The target was the BIG2 domain-containing protein of Listeria monocytogenes.

Target sequence (residues cited without a prefix): MEPTSVTVDSASKTVKVGETIKITAGVLPSGAPQDVTFTSSDEAKATVANDGTLTGVAKTTSAITVKVKTVSKPSIFKDVSVTVTDA

Starting antibody Fv (heavy chain H: and light chain L:, each numbered sequentially): VH: EVQLVESGGSVVQPGRALRLSCAASGITFSDGLMYWVRQAPGKGLEWLGYIVLVNGLTYYADSVKGRFTISRDNSKNTLYLQMNSLRIEDTAVYYCAKLYVSEDDDSKEMIVWGQGTTVTVSS VL: QSVLTQPRSVSGSPGQSVTISCTGTSSDVLDDFGVSWYQQHPGKAPKFMIYDVSQRPSGVPDRFSGSKSGNTASLIISGLQAEDEADYYCSSKLSNNKRVFGGGTQLTVL

Predicted structure:
Amino acid sequence: MEPTSVTVDSASKTVKVGETIKITAGVLPSGAPQDVTFTSSDEAKATVANDGTLTGVAKTTSAITVKVKTVSKPSIFKDVSVTVTDA
Amino acid sequence: EVQLVESGGSVVQPGRALRLSCAASGITFSDGLMYWVRQAPGKGLEWLGYIVLVNGLTYYADSVKGRFTISRDNSKNTLYLQMNSLRIEDTAVYYCAKLYVSEDDDSKEMIVWGQGTTVTVSS
Amino acid sequence: QSVLTQPRSVSGSPGQSVTISCTGTSSDVLDDFGVSWYQQHPGKAPKFMIYDVSQRPSGVPDRFSGSKSGNTASLIISGLQAEDEADYYCSSKLSNNKRVFGGGTQLTVL
């Protein structure tokens, strides 16, 4: 069964410099492979680990993007808008 | 003007340890992240890992994980690479680099590199 | 072996254009947030030439440009000059906060 969509707990996230928060992702349908990867559009602003842990690095003036792809079919993904604020 | 200057490279025997330093000037040090990258003689560039300067979180390439430790001292504007259990294949020029962005333009990516410091591991 | 494949060498004559390719080993390696290009002269540190596929940092001449089509990024150097003789590396972001360099391409200006 192939994935058809990625779900996220929020389409936008805000994190303070030096703090961490979590992006929680899932894959539909539930019978499809569930593994995802996370990639930050600008690691100088925010980093993201494989488990969805998002770290604020420096204040943004425009939101950056975290792309959440399914491993089995990377054309199936979801973008999360990320804003980093001062501590 | 932003400058990075590496130091600490030397000739050492296999199995020994060595600590490299990278001193930064002309920029707010605690913003962004810094890389270590090495280049073996006649070979290409190899990313080793980076550190998030504000909170000290580190990420490593598999080739050095467990043997190398990246750290920094924000009060000294200095990045460190602690290299343990050195092997002959660790012989390389080691560069530090700093990735940062303009406060006025988030789309503009800025990277500055040091000149490198040479580590030779031989018996 | 790098997940980014570059030709070992390319050559061109002064005034001509050359293209250096960078291809991901799987279809999704270059799908993310672009590719960076670095120039390295012998004995020197790499110089940042292109970011985010096609953007030039300040001070980089406009004869250097970048593009991407599918899983292949390209560095294009027009009006080739002798000082362009150097090694060129592509670099991309990977998941889990990792980065990778291509194997490098030696440009010879004949």

All structures and binding outcomes described here are computational estimates, and none has been measured.

## Step 1: H:L33

The replacement H:L33->D, in CDR-H1, ranked worse than the parent sequence and was discarded. Leucine had rested against E43. In an altered pose, aspartate formed a salt bridge with K45 but lay near D42, where repulsion may have outweighed that gain.

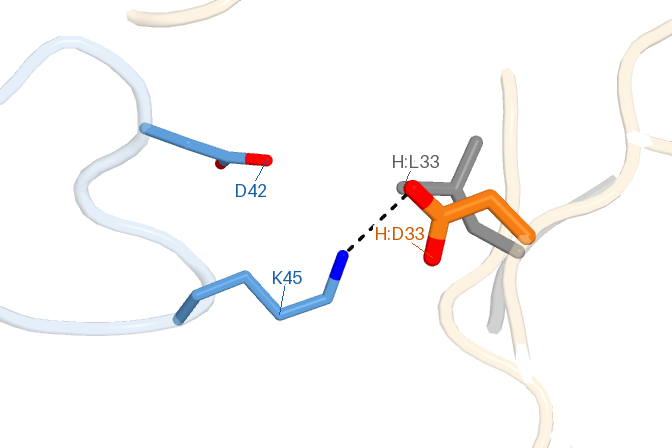
H:L33->D near D42 and K45, with the old binder laid onto the new pose (old side chain gray, new one orange, target residues blue). Each close-up shows one of several predicted models, with close polar atoms joined by dashes; the discussion ignores those that don't recur across predictions.

## Step 2: H:L99, L:F33 and L:R99

Together, H:L99->T, L:F33->Y and L:R99->Q were predicted to be strongly deleterious. In the parent sequence, H:L99 contacted A44, L:F33 covered T39, S40, S41, T65 and K67, and L:R99 paired with E43. Glutamine could not preserve that salt bridge, but the variant had no reliable pose and the cause was not isolated.

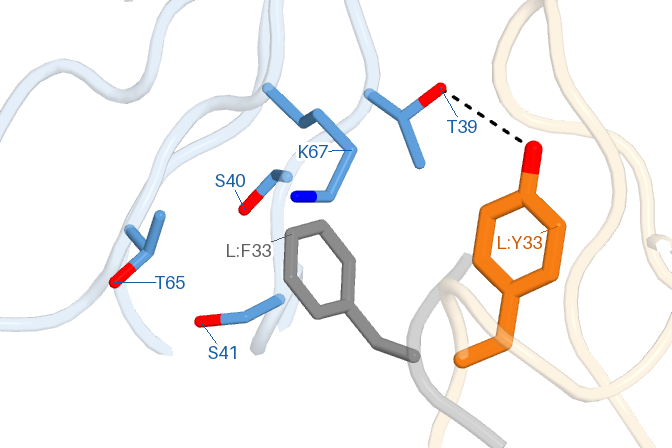
L:F33->Y with T39, S40, S41, T65 and K67.

## Step 3: L:D31

L:D31->E, in CDR-L1, was predicted to be neutral and was not retained. Aspartate had only grazed K69, and glutamate found no lasting partner. A new salt bridge between L:D28 and K69 brought no evident advantage.

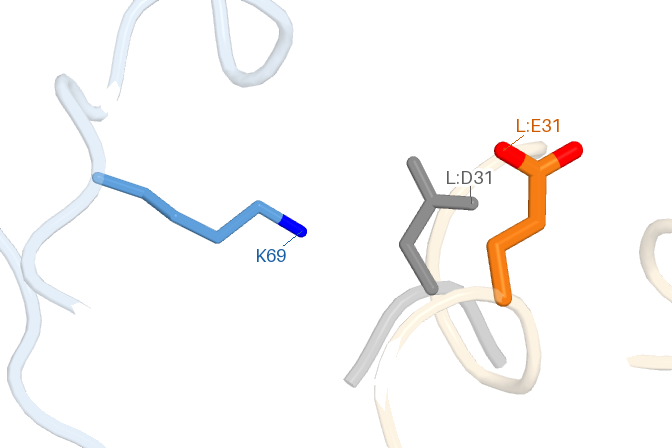
L:D31->E shown with K69.

## Step 4: H:G32

With H:G32->V, the design ranked far worse. This CDR-H1 glycine lay just within reach of A44 and V57, and the valine variant could not be placed with confidence. The loop may need glycine's small size or backbone freedom.

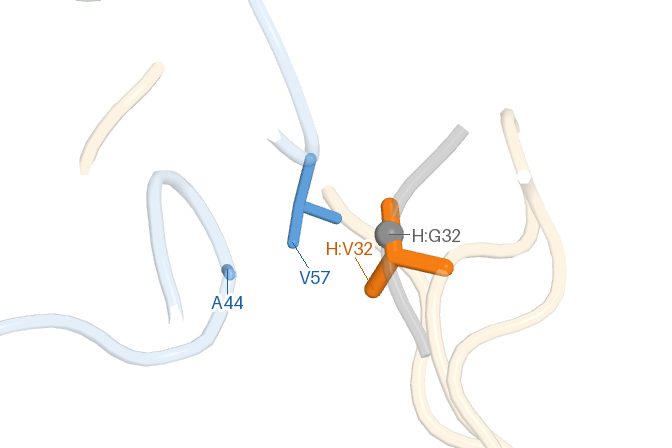
H:G32->V with A44 and V57.

## Step 5: H:L99, H:D106 and L:D28

The combination of H:L99->F, H:D106->V and L:D28->N was predicted to bind more weakly. H:F99 lost contact with A44, whereas L:N28 stayed against P74. H:V106 still met T61 but gave up aspartate's salt bridge to K45 and hydrogen bonds to T61 and S62. Either heavy-chain loss could have contributed.

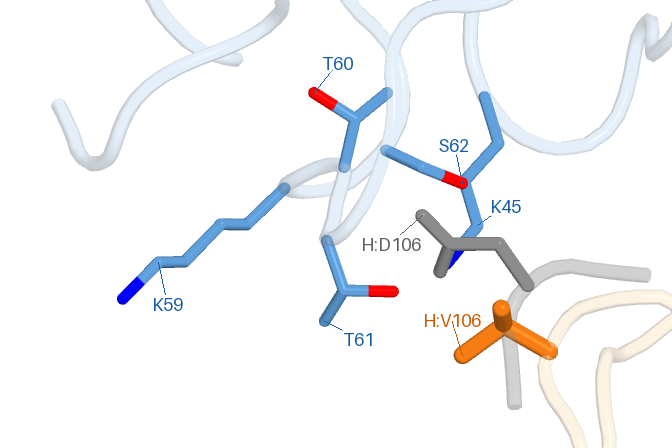
H:D106->V with K45, K59, T60, T61 and S62.

## Step 6: H:L99

H:L99->I left the ranking essentially unchanged, and leucine was kept. Isoleucine, which branches closer to the backbone, made only marginal contact with A44, suggesting that this CDR-H3 site tolerated looser packing.

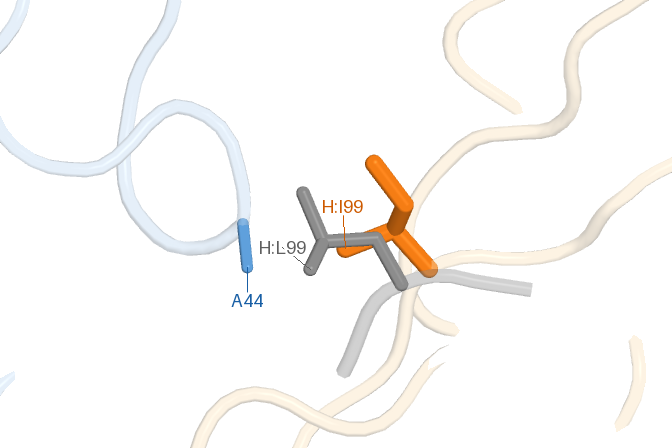
H:L99->I beside A44.

## Step 7: L:F33

Much weaker binding was predicted for L:F33->R, and no dependable pose emerged. The CDR-L1 ring had spanned the largely strand-borne patch around T39 and K67, where a flexible, charged side chain probably substituted poorly for a flat surface.

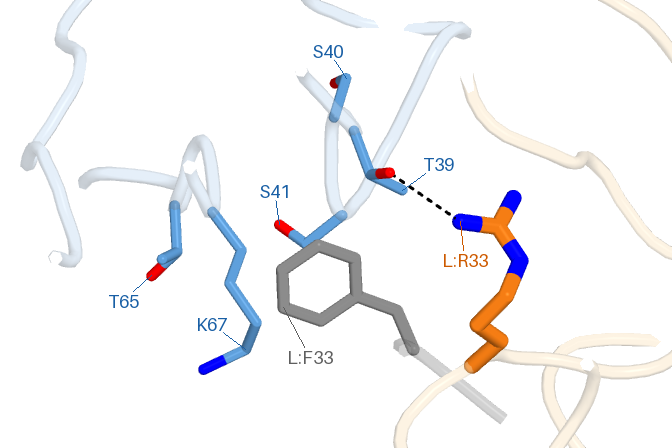
L:F33->R with T39, S40, S41, T65 and K67.

## Step 8: H:G32

H:G32->D ranked worse than the parent sequence. Like valine, aspartate left the pose uncertain. Since both a hydrophobic and a charged residue were unfavorable near A44 and V57, the constraint was probably geometric.

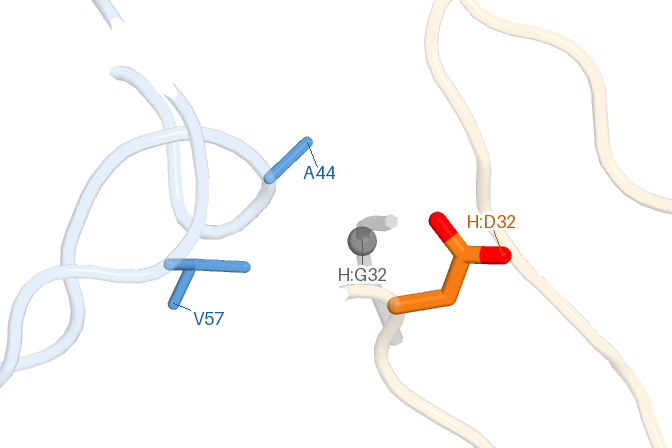
H:G32->D with A44 and V57.

## Step 9: H:Y50, H:Y100 and L:F33

H:Y50->F, H:Y100->F and L:F33->L were jointly predicted to be deleterious. H:Y50 had leaned on T47 and H:Y100 had brushed A44. Both lost their hydroxyl groups, and the ring over S40 and S41 was removed, but these effects could not be separated and the pose was unresolved.

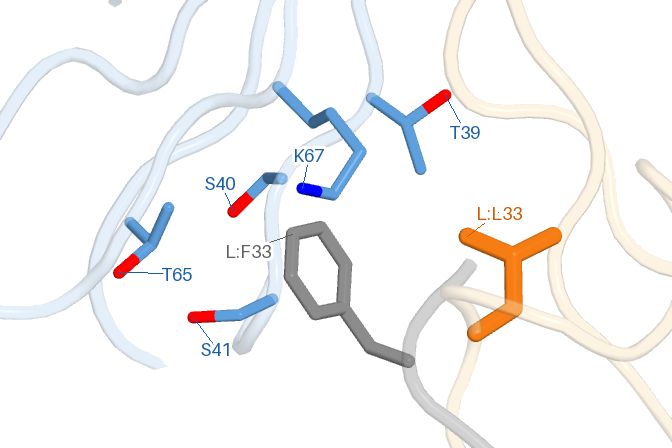
L:F33->L with T39, S40, S41, T65 and K67.

## Step 10: H:E109

The charge reversal H:E109->R, in CDR-H3, ranked better and entered the parent sequence. Glutamate had made no persistent contact, whereas arginine formed a salt bridge with D42 and lay against A44. Complementing this acidic loop apparently outweighed the nearby positive charge of K45 and the loss of hydrogen bonds from L:K93 to S41 and from L:N96 to N50.

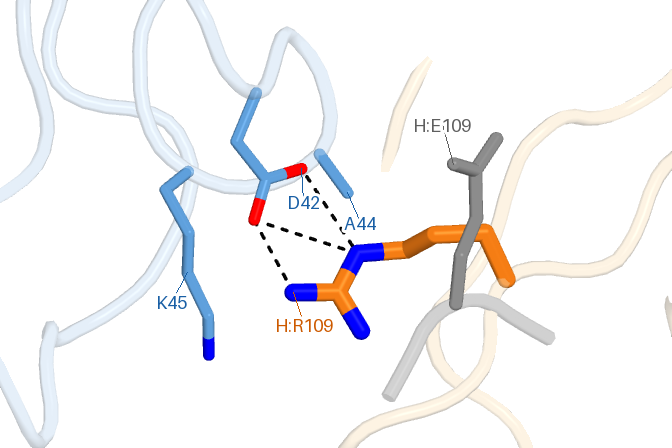
H:E109->R with D42, A44 and K45.

## Step 11: H:L57, L:K93 and L:N96

A variant carrying H:L57->I, L:K93->R and L:N96->I was predicted to bind more tightly, and all three replacements were carried forward. In CDR-L3, L:R93 kept lysine's hydrogen bond to the S40 backbone and added a salt bridge with E43. L:I96 contacted A49 instead of N50, while H:I57, like leucine, only skimmed T20 and T55. The new charge pair was a plausible contributor, although it was never tested alone.

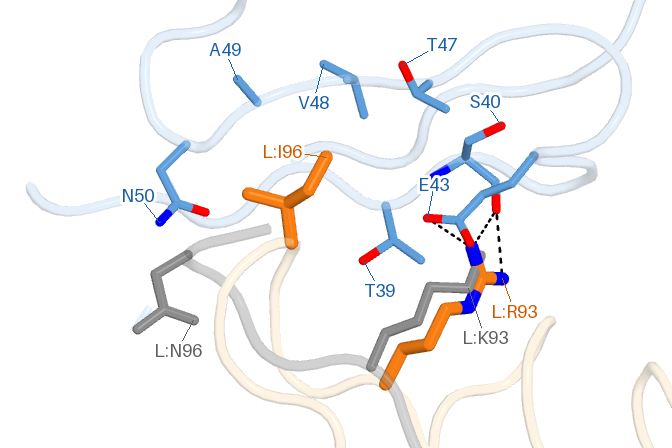
L:K93->R and L:N96->I with T39, S40, E43 and T47 to N50.

## Step 12: H:L33, H:R109 and L:F33

Combining H:L33->Y, H:R109->A and L:F33->L gave a design that ranked far worse. These replacements enlarged the side chain facing E43, T47 and V57, removed the partner of D42, and deleted the light-chain ring. With no trustworthy pose, their individual roles remained unclear.

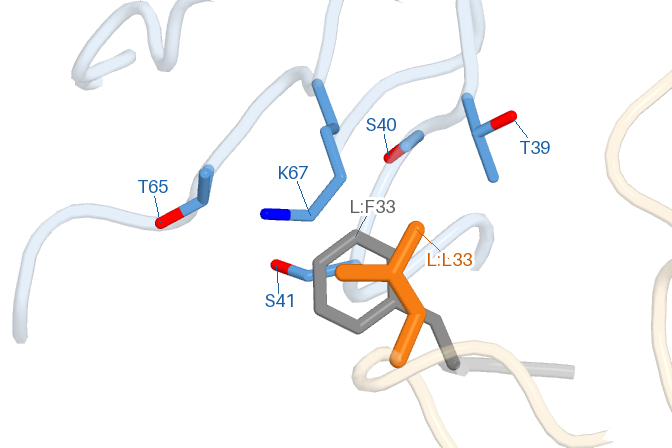
L:F33->L with T39, S40, S41, T65 and K67.

## Step 13: L:F33

On its own, L:F33->Y was predicted to be neutral, so phenylalanine stayed. Tyrosine maintained packing with S40, S41 and K67, though not T39 or T65. Either ring seemed adequate, which pointed to the accompanying replacements as the likelier cause of the decline in step 2.

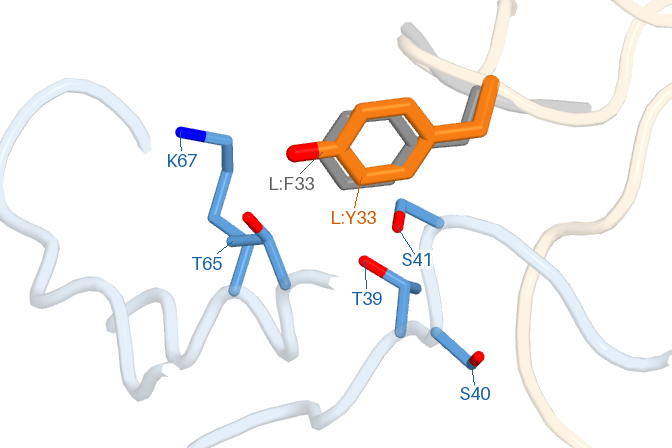
L:F33->Y with T39, S40, S41, T65 and K67.

## Step 14: H:V52

H:V52->L, in CDR-H2, was predicted to bind much more weakly. Leucine pressed against T47 and T55, which valine had touched only lightly. However, H:L33 lost T47 and V57, and H:Y50 lost T47, suggesting that the larger residue gained contact by crowding out its neighbors.

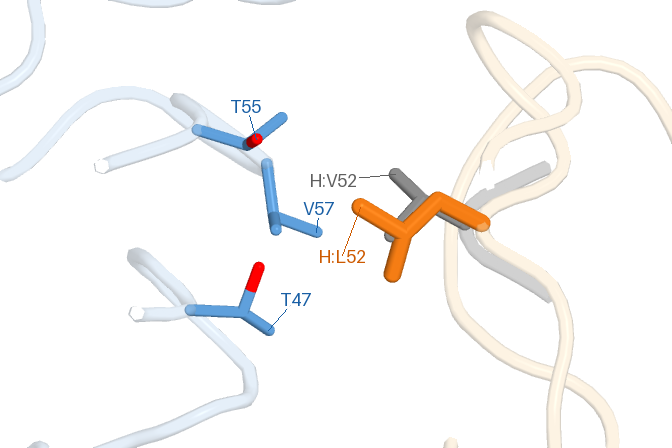
H:V52->L with T47, T55 and V57.

## Step 15: L:I96

The reversion L:I96->N was predicted to be beneficial and was adopted. Asparagine kept the A49 contact, added V48 and restored a hydrogen bond from its own backbone to N50, perhaps by favoring a more suitable loop conformation. The gain in step 11 had therefore probably arisen despite L:I96.

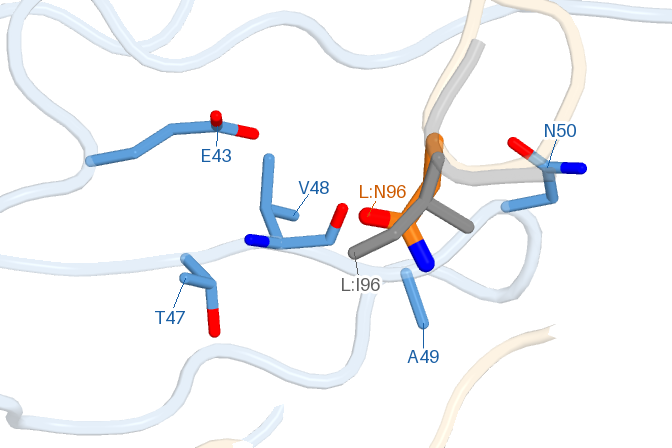
L:I96->N with E43 and T47 to N50.

## Step 16: L:S95

L:S95->L ranked about level with the parent sequence and was set aside. Both residues rested on T37. Elsewhere, new hydrogen bonds from H:Y50 to E43 and from L:N97 to the V48 backbone may have been offset as H:Y50 left T47 and H:N55 left G18.

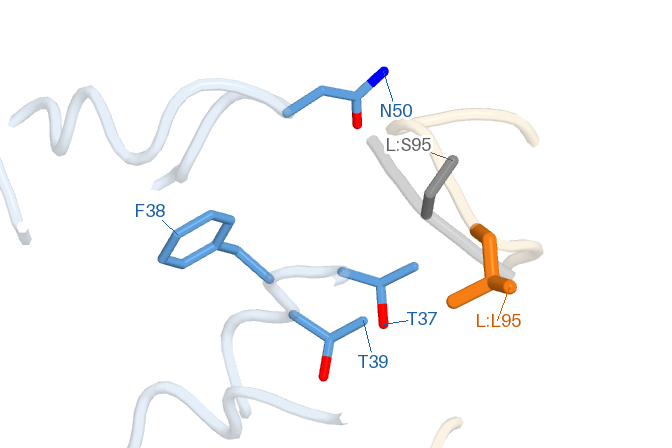
L:S95->L with T37, F38, T39 and N50.

## Step 17: H:D106

Tighter binding was predicted for H:D106->E, which joined the parent sequence. The longer side chain lost the salt bridge to K45 and merely grazed T61, while L:D32 gained a salt bridge with K69. The local contacts did not explain the improvement.

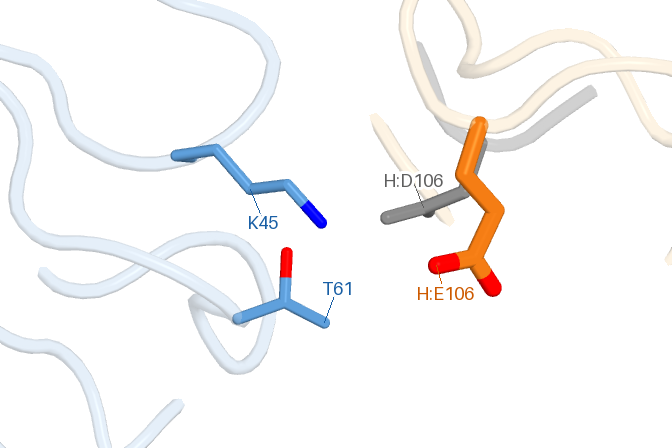
H:D106->E with K45 and T61.

## Step 18: L:F33

L:F33->K ranked far worse and was rejected. The ring's broad packing shrank to a glancing contact with S41, and L:R93 lost its salt bridge to E43 amid other rearrangements. As with arginine, a flexible cation near K67 appeared unable to stand in for an aromatic face.

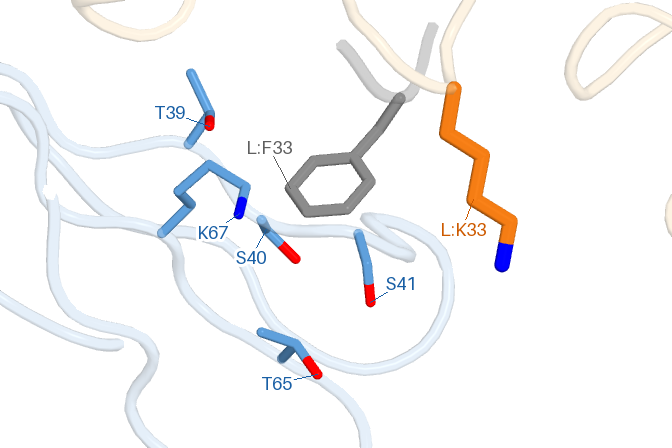
L:F33->K with T39, S40, S41, T65 and K67.

## The resulting design

The best design, reached in step 17, ranked far better than the start and had a confidently modelled interface. It carried H:L57->I, H:D106->E, H:E109->R and L:K93->R.

Final sequence: VH: EVQLVESGGSVVQPGRALRLSCAASGITFSDGLMYWVRQAPGKGLEWLGYIVLVNGITYYADSVKGRFTISRDNSKNTLYLQMNSLRIEDTAVYYCAKLYVSEDDESKRMIVWGQGTTVTVSS VL: QSVLTQPRSVSGSPGQSVTISCTGTSSDVLDDFGVSWYQQHPGKAPKFMIYDVSQRPSGVPDRFSGSKSGNTASLIISGLQAEDEADYYCSSRLSNNKRVFGGGTQLTVL

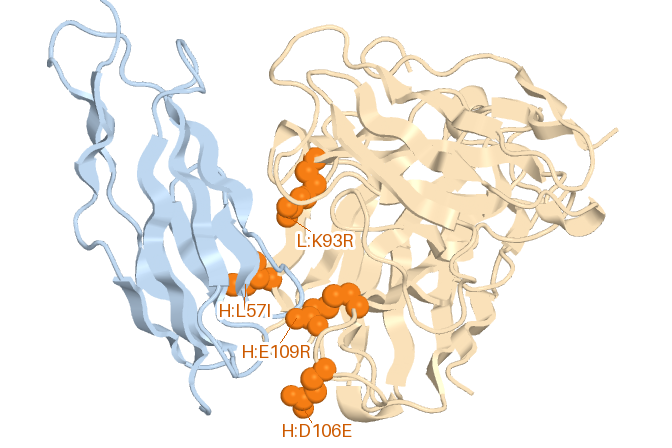
The final complex, with the target pale blue, the binder pale orange and side chains that differ from the start as orange spheres.

The predictions favored positive charge around the target's acidic loop, with H:R109 meeting D42 and both L:R93 and L:R99 meeting E43. They also favored an aromatic ring, L:F33 or L:Y33, over S40, S41 and K67. Aliphatic residues of modest size supplied further packing: H:L33 on T47 and V57, H:V52 on T55, and H:L99 on E43 and A44. Around these, H:Y50 met T47, H:V54 and H:N55 engaged G18, L:N96 and L:N97 hydrogen-bonded to N50, and L:D32 paired with K69. H:E106 was preferred to aspartate for reasons that remained unclear.

The changes to avoid, according to the predictions, were a basic residue in place of L:F33, an acid in place of H:L33, added bulk at H:G32 or H:V52, and isoleucine in place of L:N96.